# Changing an antibody Fv against a bacterial antitoxin

The target is a bacterial antitoxin: MGTMEDRIIVNPKIMLGKPVIKGTRITVEVILEKLAAGFTKEEILLDYPRLTEKDVHAVLEYASKLVRKLEPPKYAQTPFAKISR

The starting Fv (chains H: and L:, each numbered sequentially; target residues carry no prefix): VH: QVQLVQSGGEVKKPGASVKVSCKASGYTFTDYPISWVRQAPGQGLEWMGWIYAPDGRANYEQKFQGRVTMTTDTSTGTAYMELRSLTSDDTAVYYCARGLYDEDLDIYVDALGVWGQGTTVTVSS VL: DIQLTQSPDSLAVSLGERATINCKSSQSLSLLDPDDSELAWYQQKPGQPPKLLIYWASTRVSGVPDRFSGSGSGTDFTLTISSLQAEDVAVYYCQQDLLSRYTFGGGTKVDIK

In silico complex, binder last:
């Protein structure tokens, strides 16, 4: 099974080791920043001709998995855990 | 070995259209966008746009938006640029070009490392 | 839009001497600090297509003589020909490709004095 993570690489010689889309110097960070600024996927693909929709999805999947590994912030604890237990 | 070979020069009247072809060989055509760049006599280089064959995305410079159409034929490895409503200001040499591959870093480079020979388009009344 | 201003418009340099060409961008071309910029240099001789010399501000294309070097970052870039040769008589263009919307400088004509 090809995963979206196969599209993201880390190489110390490329962009100081920041995660990039394979075959480019385009960082996961810059794509996330564009999405956060309200750019659509289609607008982003016009800025980066070699990227595909799967690359943008891979960025989001990478970020989602990274966030899942972090401990929740103190105030982000779900109140449902206290209620439903 | 990697080559971009363009169609021959053309003479057109104002108001006509021109369609220039760019035949790629020696590489996988779909791996690189094709840019079109023109140069009027005695002038500098002017980027017109690029097209990316796998999905047909094109990005045109604002000056040409509405007058230019870029297409590809992946079965022949050929890119096309059509410029409509020609005026004498469109007299120029038209180039197709593509990027490079940096083998040391395994990265595609967008700087234009491979150029076609150019196609002279002359628009005269 | 990102504008590139080259200076000088033309220069004449004696054979074997240093030629220096400047390119100034209206916006930063840096991807990372330091010297990691989306700027390229081209050489064009009469009747020929441009030839890429340098990309990423300072990376020389394979086969380009080492007398050609690029430097600079952010908004200020320089192409240096350390020892001008007769075959280096040409027009030189800088070019940015940040966000895949290419802009060329106006060109610098280099002649032998």

All structures and binding effects here come from computed models of the complex, not from measurements.

## 1. What do H:I107S, H:Y108N and L:S37H do?

Prediction: The modelled interaction gets much weaker than in the starting design, the first reference. There, H:I107 rests against target I14, G23, T24 and R25, H:Y108 meets G23 and R50, and L:S37 grazes R25. The candidate has no reliable pose, perhaps because smaller polar residues strip packing surface from CDR-H3.

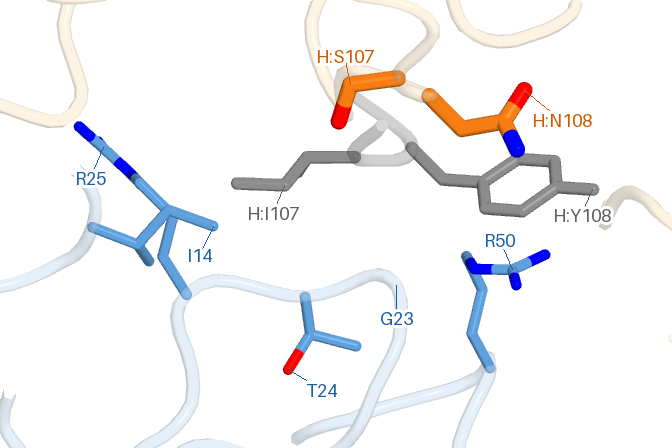
H:Y108N and H:I107S overlaid on the reference pose, with old side chains gray, new ones orange and target I14, G23, T24, R25 and R50 blue. These views use one predicted model apiece and draw its polar contacts as dashes; the text counts only contacts that most of the models share.

## 2. How do H:W50Y, L:D36V and L:L99D fare?

Prediction: This candidate is predicted to bind far more weakly and cannot be placed confidently. Tyrosine shrinks the ring covering target L46 and P49, valine cannot keep the salt bridge to R25, and aspartate brings negative charge beside D47. Any of these could contribute.

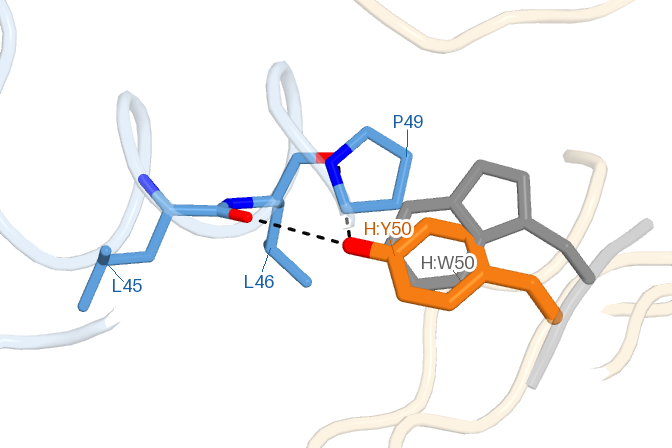
H:W50Y beside target L45, L46 and P49.

## 3. What follows from H:Y108E and H:D110Y?

Prediction: The pair underperforms in silico. Glutamate replaces the ring lying against target G23 and R50, while tyrosine replaces an acid that only brushes R50. Charge may be a poor substitute for aromatic packing, though no dependable pose shows this.

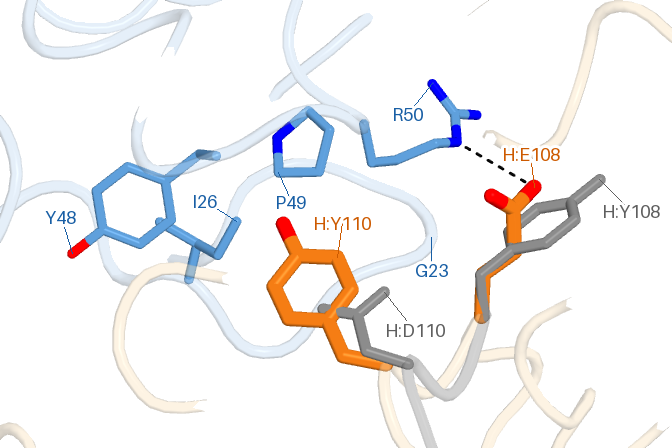
H:Y108E and H:D110Y near target G23, Y48, P49 and R50.

## 4. What about L:L32Y and L:W56Q?

Prediction: These changes are predicted to diminish binding. L:Y32 keeps target M15 but trades L16 and K18 for V30, and neighbouring L:L31 loses M15. L:Q56 still meets R25. The bulkier tyrosine may unsettle CDR-L1, although losing tryptophan could also matter.

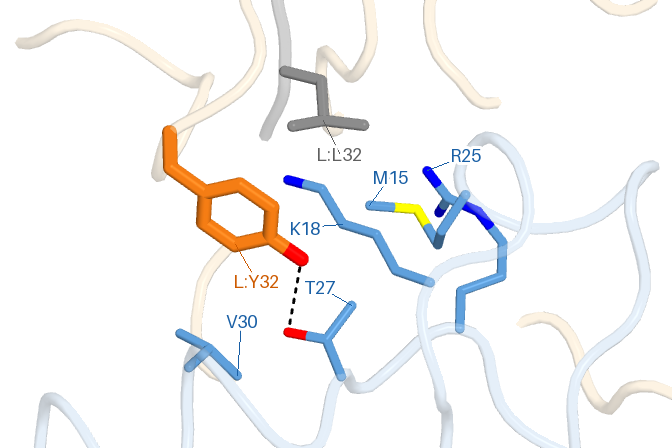
L:L32Y near target M15, K18 and V30, with the reference overlaid on the new pose.

## 5. How do H:I107R and H:Y108V affect binding?

Prediction: The candidate is much less likely to bind, by the model, and its placement is uncertain. Arginine puts positive charge where isoleucine sits against target R25, and valine lacks tyrosine's reach toward R50. Repulsion and lost packing are both plausible.

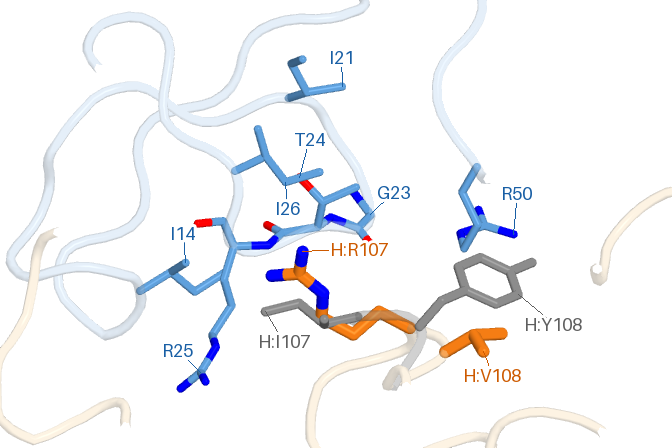
H:I107R and H:Y108V overlaid on the reference pose near target I14, G23, R25 and R50.

## 6. What happens with H:P33V and H:P54Y?

Prediction: The modelled interaction gets stronger, and both changes enter the reference. H:V33 retains proline's contacts with target P49 and R50, while H:Y54 reaches T52 from a position with no consistent contact before. That added surface may explain the gain, but replacing either proline could also relax its loop.

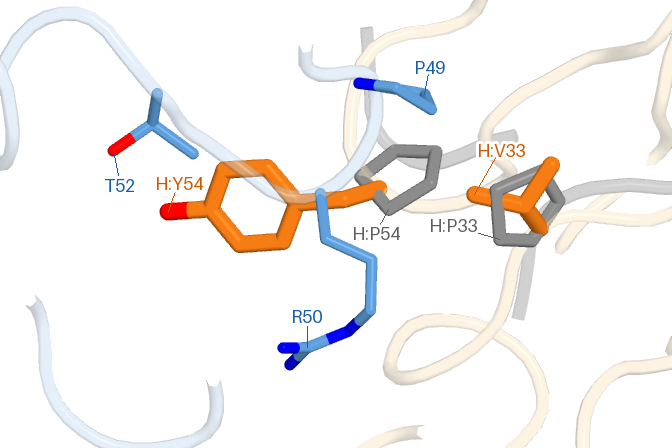
H:P33V and H:P54Y with target P49, R50 and T52.

## 7. Where do H:Y54Q and H:I107S lead?

Prediction: Binding is expected to be far weaker, with no trustworthy pose. The ring against target T52 is gone, as is the branched side chain against I14 and G23 through R25. H:I107S also appears in candidate 1, which casts suspicion on it without isolating it.

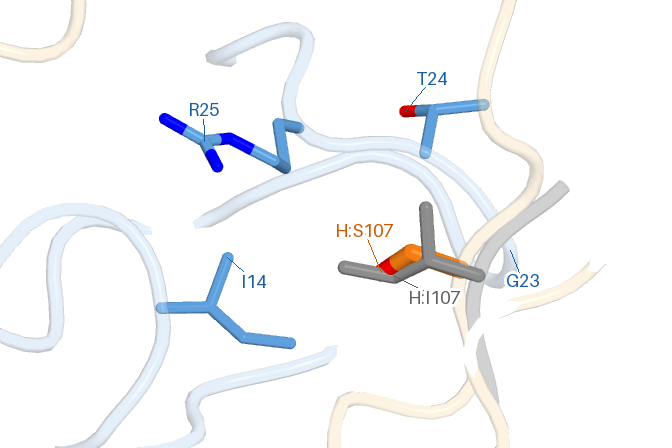
H:I107S beside target I14, G23, T24 and R25.

## 8. What is the effect of H:W50F and L:W56K?

Prediction: The candidate underperforms badly in silico and finds no settled placement. Phenylalanine offers target L46 and P49 less surface than tryptophan does. Lysine replaces a ring lying against R25 with a charge that may repel it.

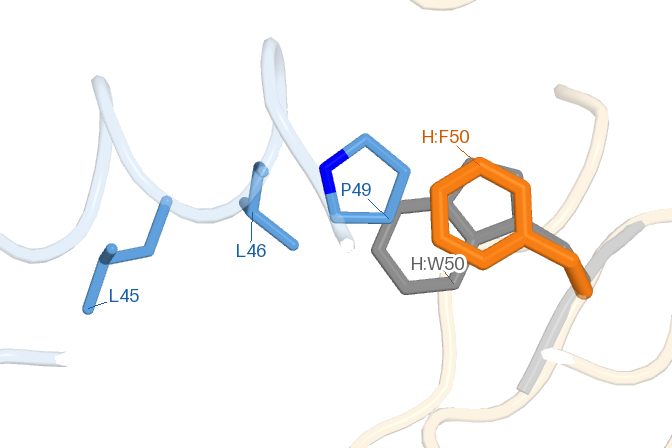
H:W50F overlaid on the reference pose near target L45, L46 and P49.

## 9. How do H:W50R, H:Y52F and H:I107F compare with the reference?

Prediction: They are predicted to diminish binding sharply, leaving the new contacts uncertain. Arginine brings charge to nonpolar target L46 and P49, and H:F52 lacks a hydroxyl near P49 and R50. H:F107 stays hydrophobic but may be too bulky for isoleucine's niche.

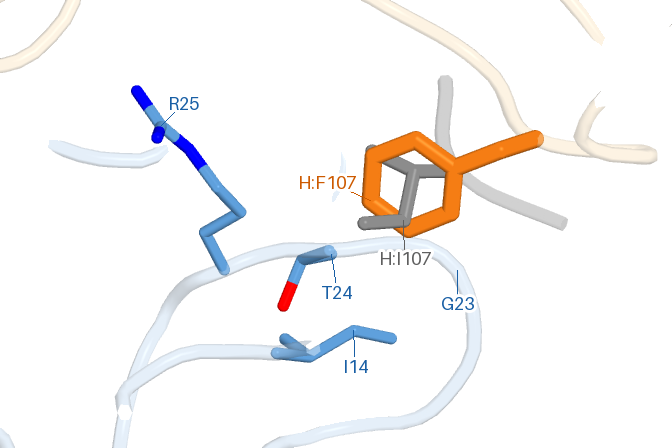
H:I107F overlaid on the reference pose near target I14, G23, T24 and R25.

## 10. What comes of H:W50V, H:R57Y and L:L99I?

Prediction: The modelled interaction gets far weaker, and no reliable pose emerges. H:R57 hydrogen-bonds to the target backbone at L45, P49 and L51, a network tyrosine probably cannot reproduce. Valine removes the broad ring over L46 and P49. L:L99 only skims D47, making its replacement a less obvious cause.

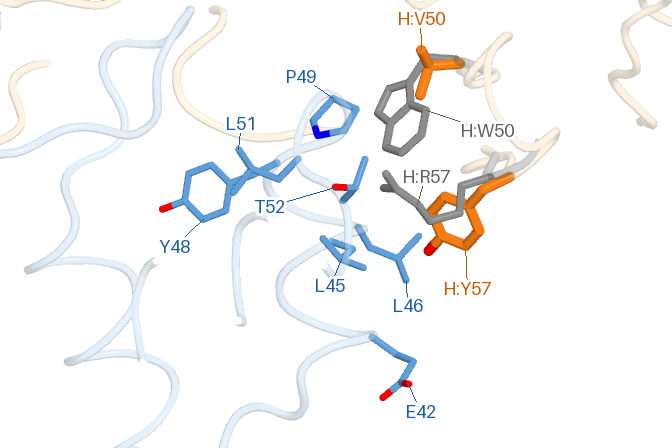
H:R57Y and H:W50V overlaid on the reference pose near target L45, L46, P49 and L51.

## 11. What do H:I107V, L:D33Y and L:S100F bring?

Prediction: This candidate is predicted to bind more weakly. The shorter H:V107 keeps target G23 and T24 but loses I14 and R25, and the L:D36 salt bridge to R25 disappears. L:Y33 loses a faint contact with L16. New packing by L:F100 on Y48 and H:R57 on P49 apparently cannot compensate.

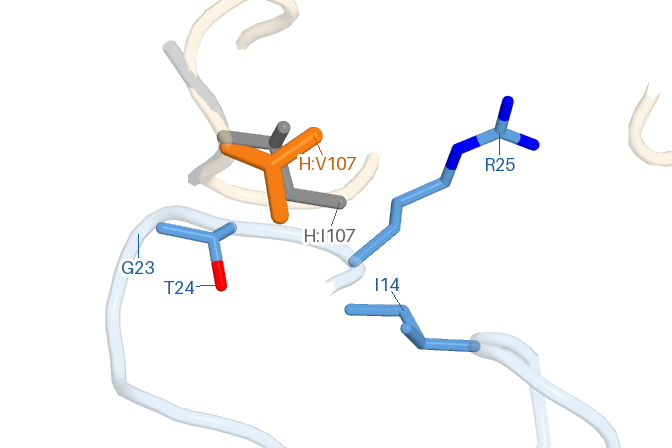
H:I107V with target I14, G23, T24 and R25.

## 12. How does the model respond to H:A58D, H:D106S and L:L99W?

Prediction: Binding becomes much less likely, by the model. L:W99 sits more fully against target D47, while H:D58 and H:S106 remain marginal at L46 and G23. Elsewhere, H:L105 loses K13 and L:D36 loses a backbone hydrogen bond to R25. These shifts only partly explain so large a drop.

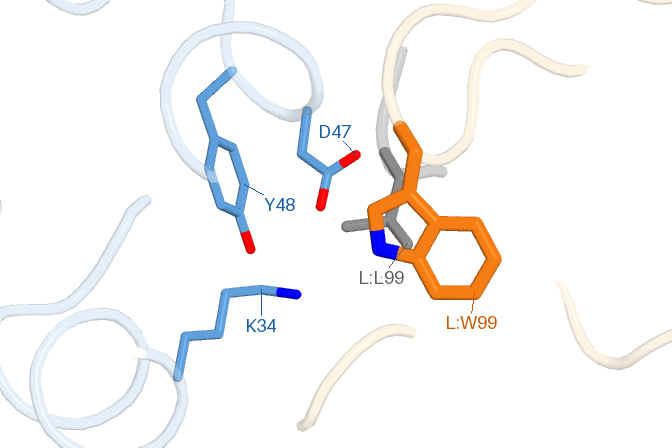
L:L99W near target K34, D47 and Y48.

## 13. What results from H:Y108D and L:L31M?

Prediction: The modelled interaction weakens. H:D108 keeps the backbone hydrogen bond with target G23 and the R50 contact, but no longer packs against G23. L:M31 leaves M15 and merely grazes V30 and Y48. H:N59 also loses its bond to L46 and H:L105 its K13 contact, suggesting wider loosening.

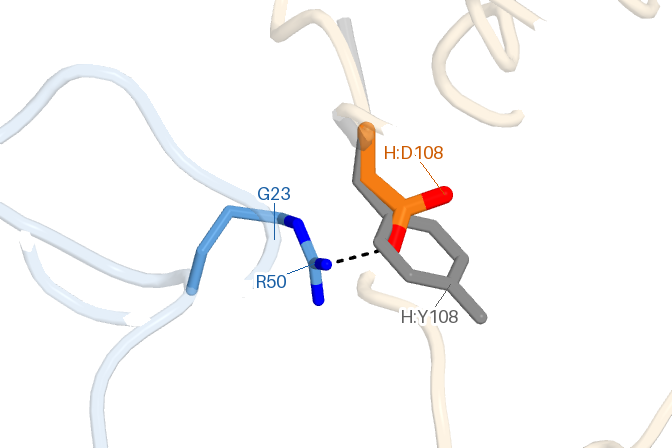
H:Y108D with target G23 and R50.

## 14. How do H:R57K, L:S37N and L:S100G play out?

Prediction: The candidate is predicted to bind more tightly and becomes the reference. H:K57 keeps arginine's bonds to the target backbone and adds Y48, so its compact ammonium group may suit these clustered carbonyls. L:G100 exchanges P49 packing for a backbone hydrogen bond with D47. L:N37 stays peripheral, and L:D36 loses its backbone bond to R25. No single change can take the credit.

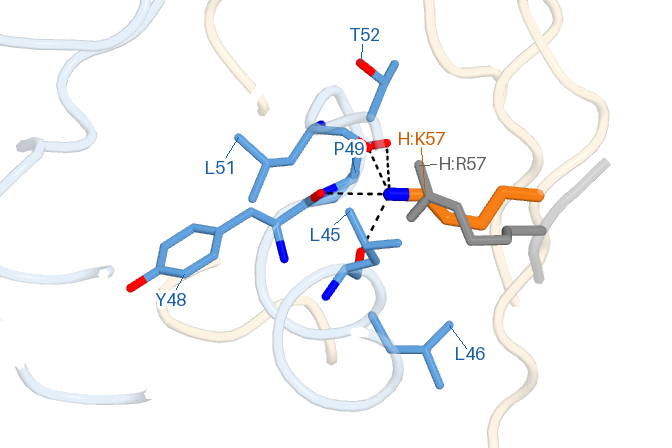
H:R57K among target L45, Y48, P49 and L51.

## 15. What happens with L:D36E and L:L99S?

Prediction: Modelled binding is essentially unchanged, so the reference stays. The longer L:E36 preserves the salt bridge to target R25 while its packing moves to M15, and L:S99 only brushes D47. Keeping the charge may be enough, or the two effects may cancel.

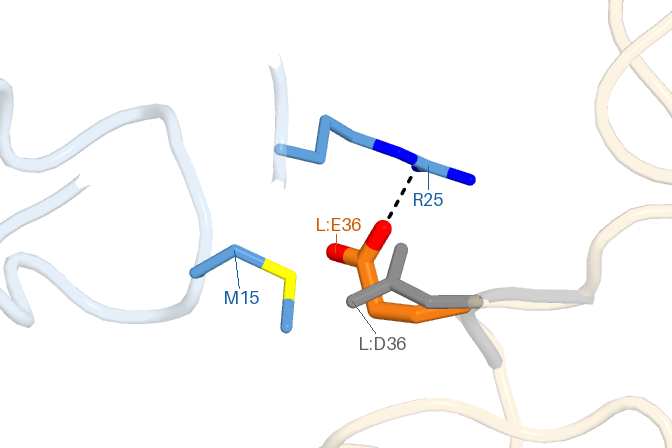
L:D36E beside target M15 and R25.

## 16. What if H:V33P and H:K57R restore two starting residues?

Prediction: The candidate underperforms greatly in silico. H:P33 holds target P49 but loses R50, and H:R57 bonds to the backbone of L45 and L51 but not Y48 or P49. This supports keeping valine and lysine, without separating their contributions.

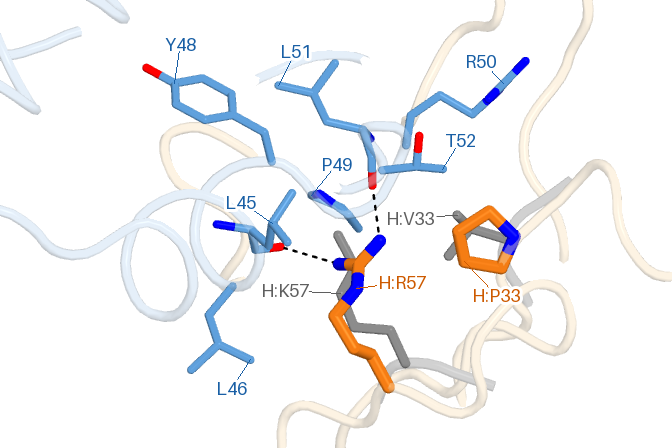
H:K57R and H:V33P near target L45, Y48, P49, R50 and L51.

## 17. What do H:A58V and L:L31F do?

Prediction: Expected binding stays about level, and neither change is kept. H:V58, like alanine, scarcely reaches target L46. L:F31 gives up leucine's contacts with M15 and R25, and the contacts do not explain why this costs so little.

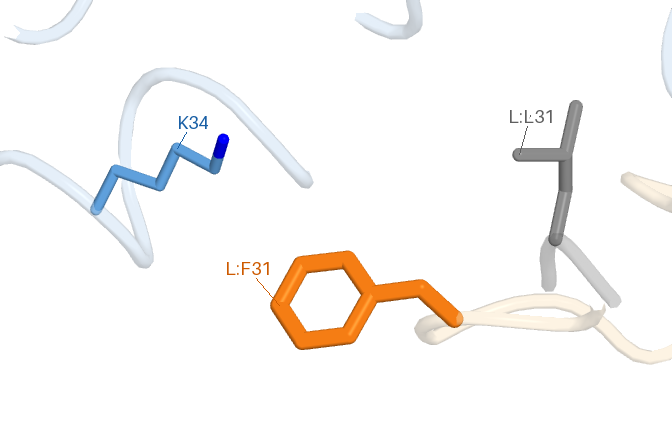
L:L31F and target K34, with the reference overlaid on the new pose.

## 18. How do H:K57Y, H:I107R and H:D110I fare?

Prediction: They are predicted to diminish binding greatly, leaving no credible pose. Tyrosine removes the ammonium group bonded to the target backbone, and arginine again brings like charge toward R25. Both seem likelier causes than replacing H:D110, which only grazes P49.

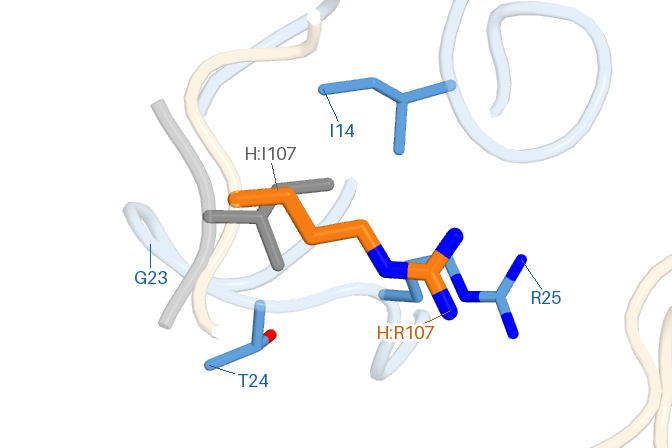
H:I107R overlaid on the reference pose near target I14, G23, T24 and R25.

## Which design comes out best?

Candidate 14 far outperforms the start in silico, with a moderately confident modelled interface. It carries H:P33V, H:P54Y, H:R57K, L:S37N and L:S100G.

Its sequence: VH: QVQLVQSGGEVKKPGASVKVSCKASGYTFTDYVISWVRQAPGQGLEWMGWIYAYDGKANYEQKFQGRVTMTTDTSTGTAYMELRSLTSDDTAVYYCARGLYDEDLDIYVDALGVWGQGTTVTVSS VL: DIQLTQSPDSLAVSLGERATINCKSSQSLSLLDPDDNELAWYQQKPGQPPKLLIYWASTRVSGVPDRFSGSGSGTDFTLTISSLQAEDVAVYYCQQDLLGRYTFGGGTKVDIK

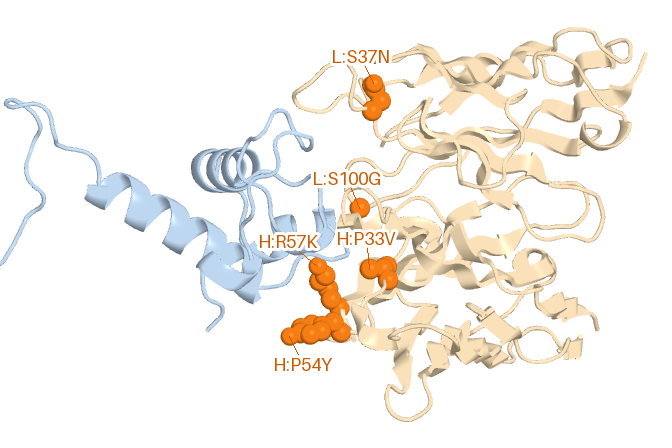
The final complex, with the target pale blue, the binder pale orange and side chains that differ from the start as orange spheres.

## What does this target want from a binder?

Along target L45 to T52, the predictions favor lysine at H:57 to bond with backbone carbonyls, surrounded by packing from H:W50, H:V33 and H:Y54. Glycine at L:100 accompanies a backbone bond to D47.

Around target G23 to R25, they favor a branched hydrophobic isoleucine at H:107 and an aromatic tyrosine at H:108. Target R25 pairs with acids at L:36 and L:38 and lies against L:W56.

The predictions disfavor candidates that replace H:W50, H:I107 or H:Y108, put tyrosine at H:57, or bring positive charge near R25. Because every candidate combines changes, these preferences for individual positions remain inferences.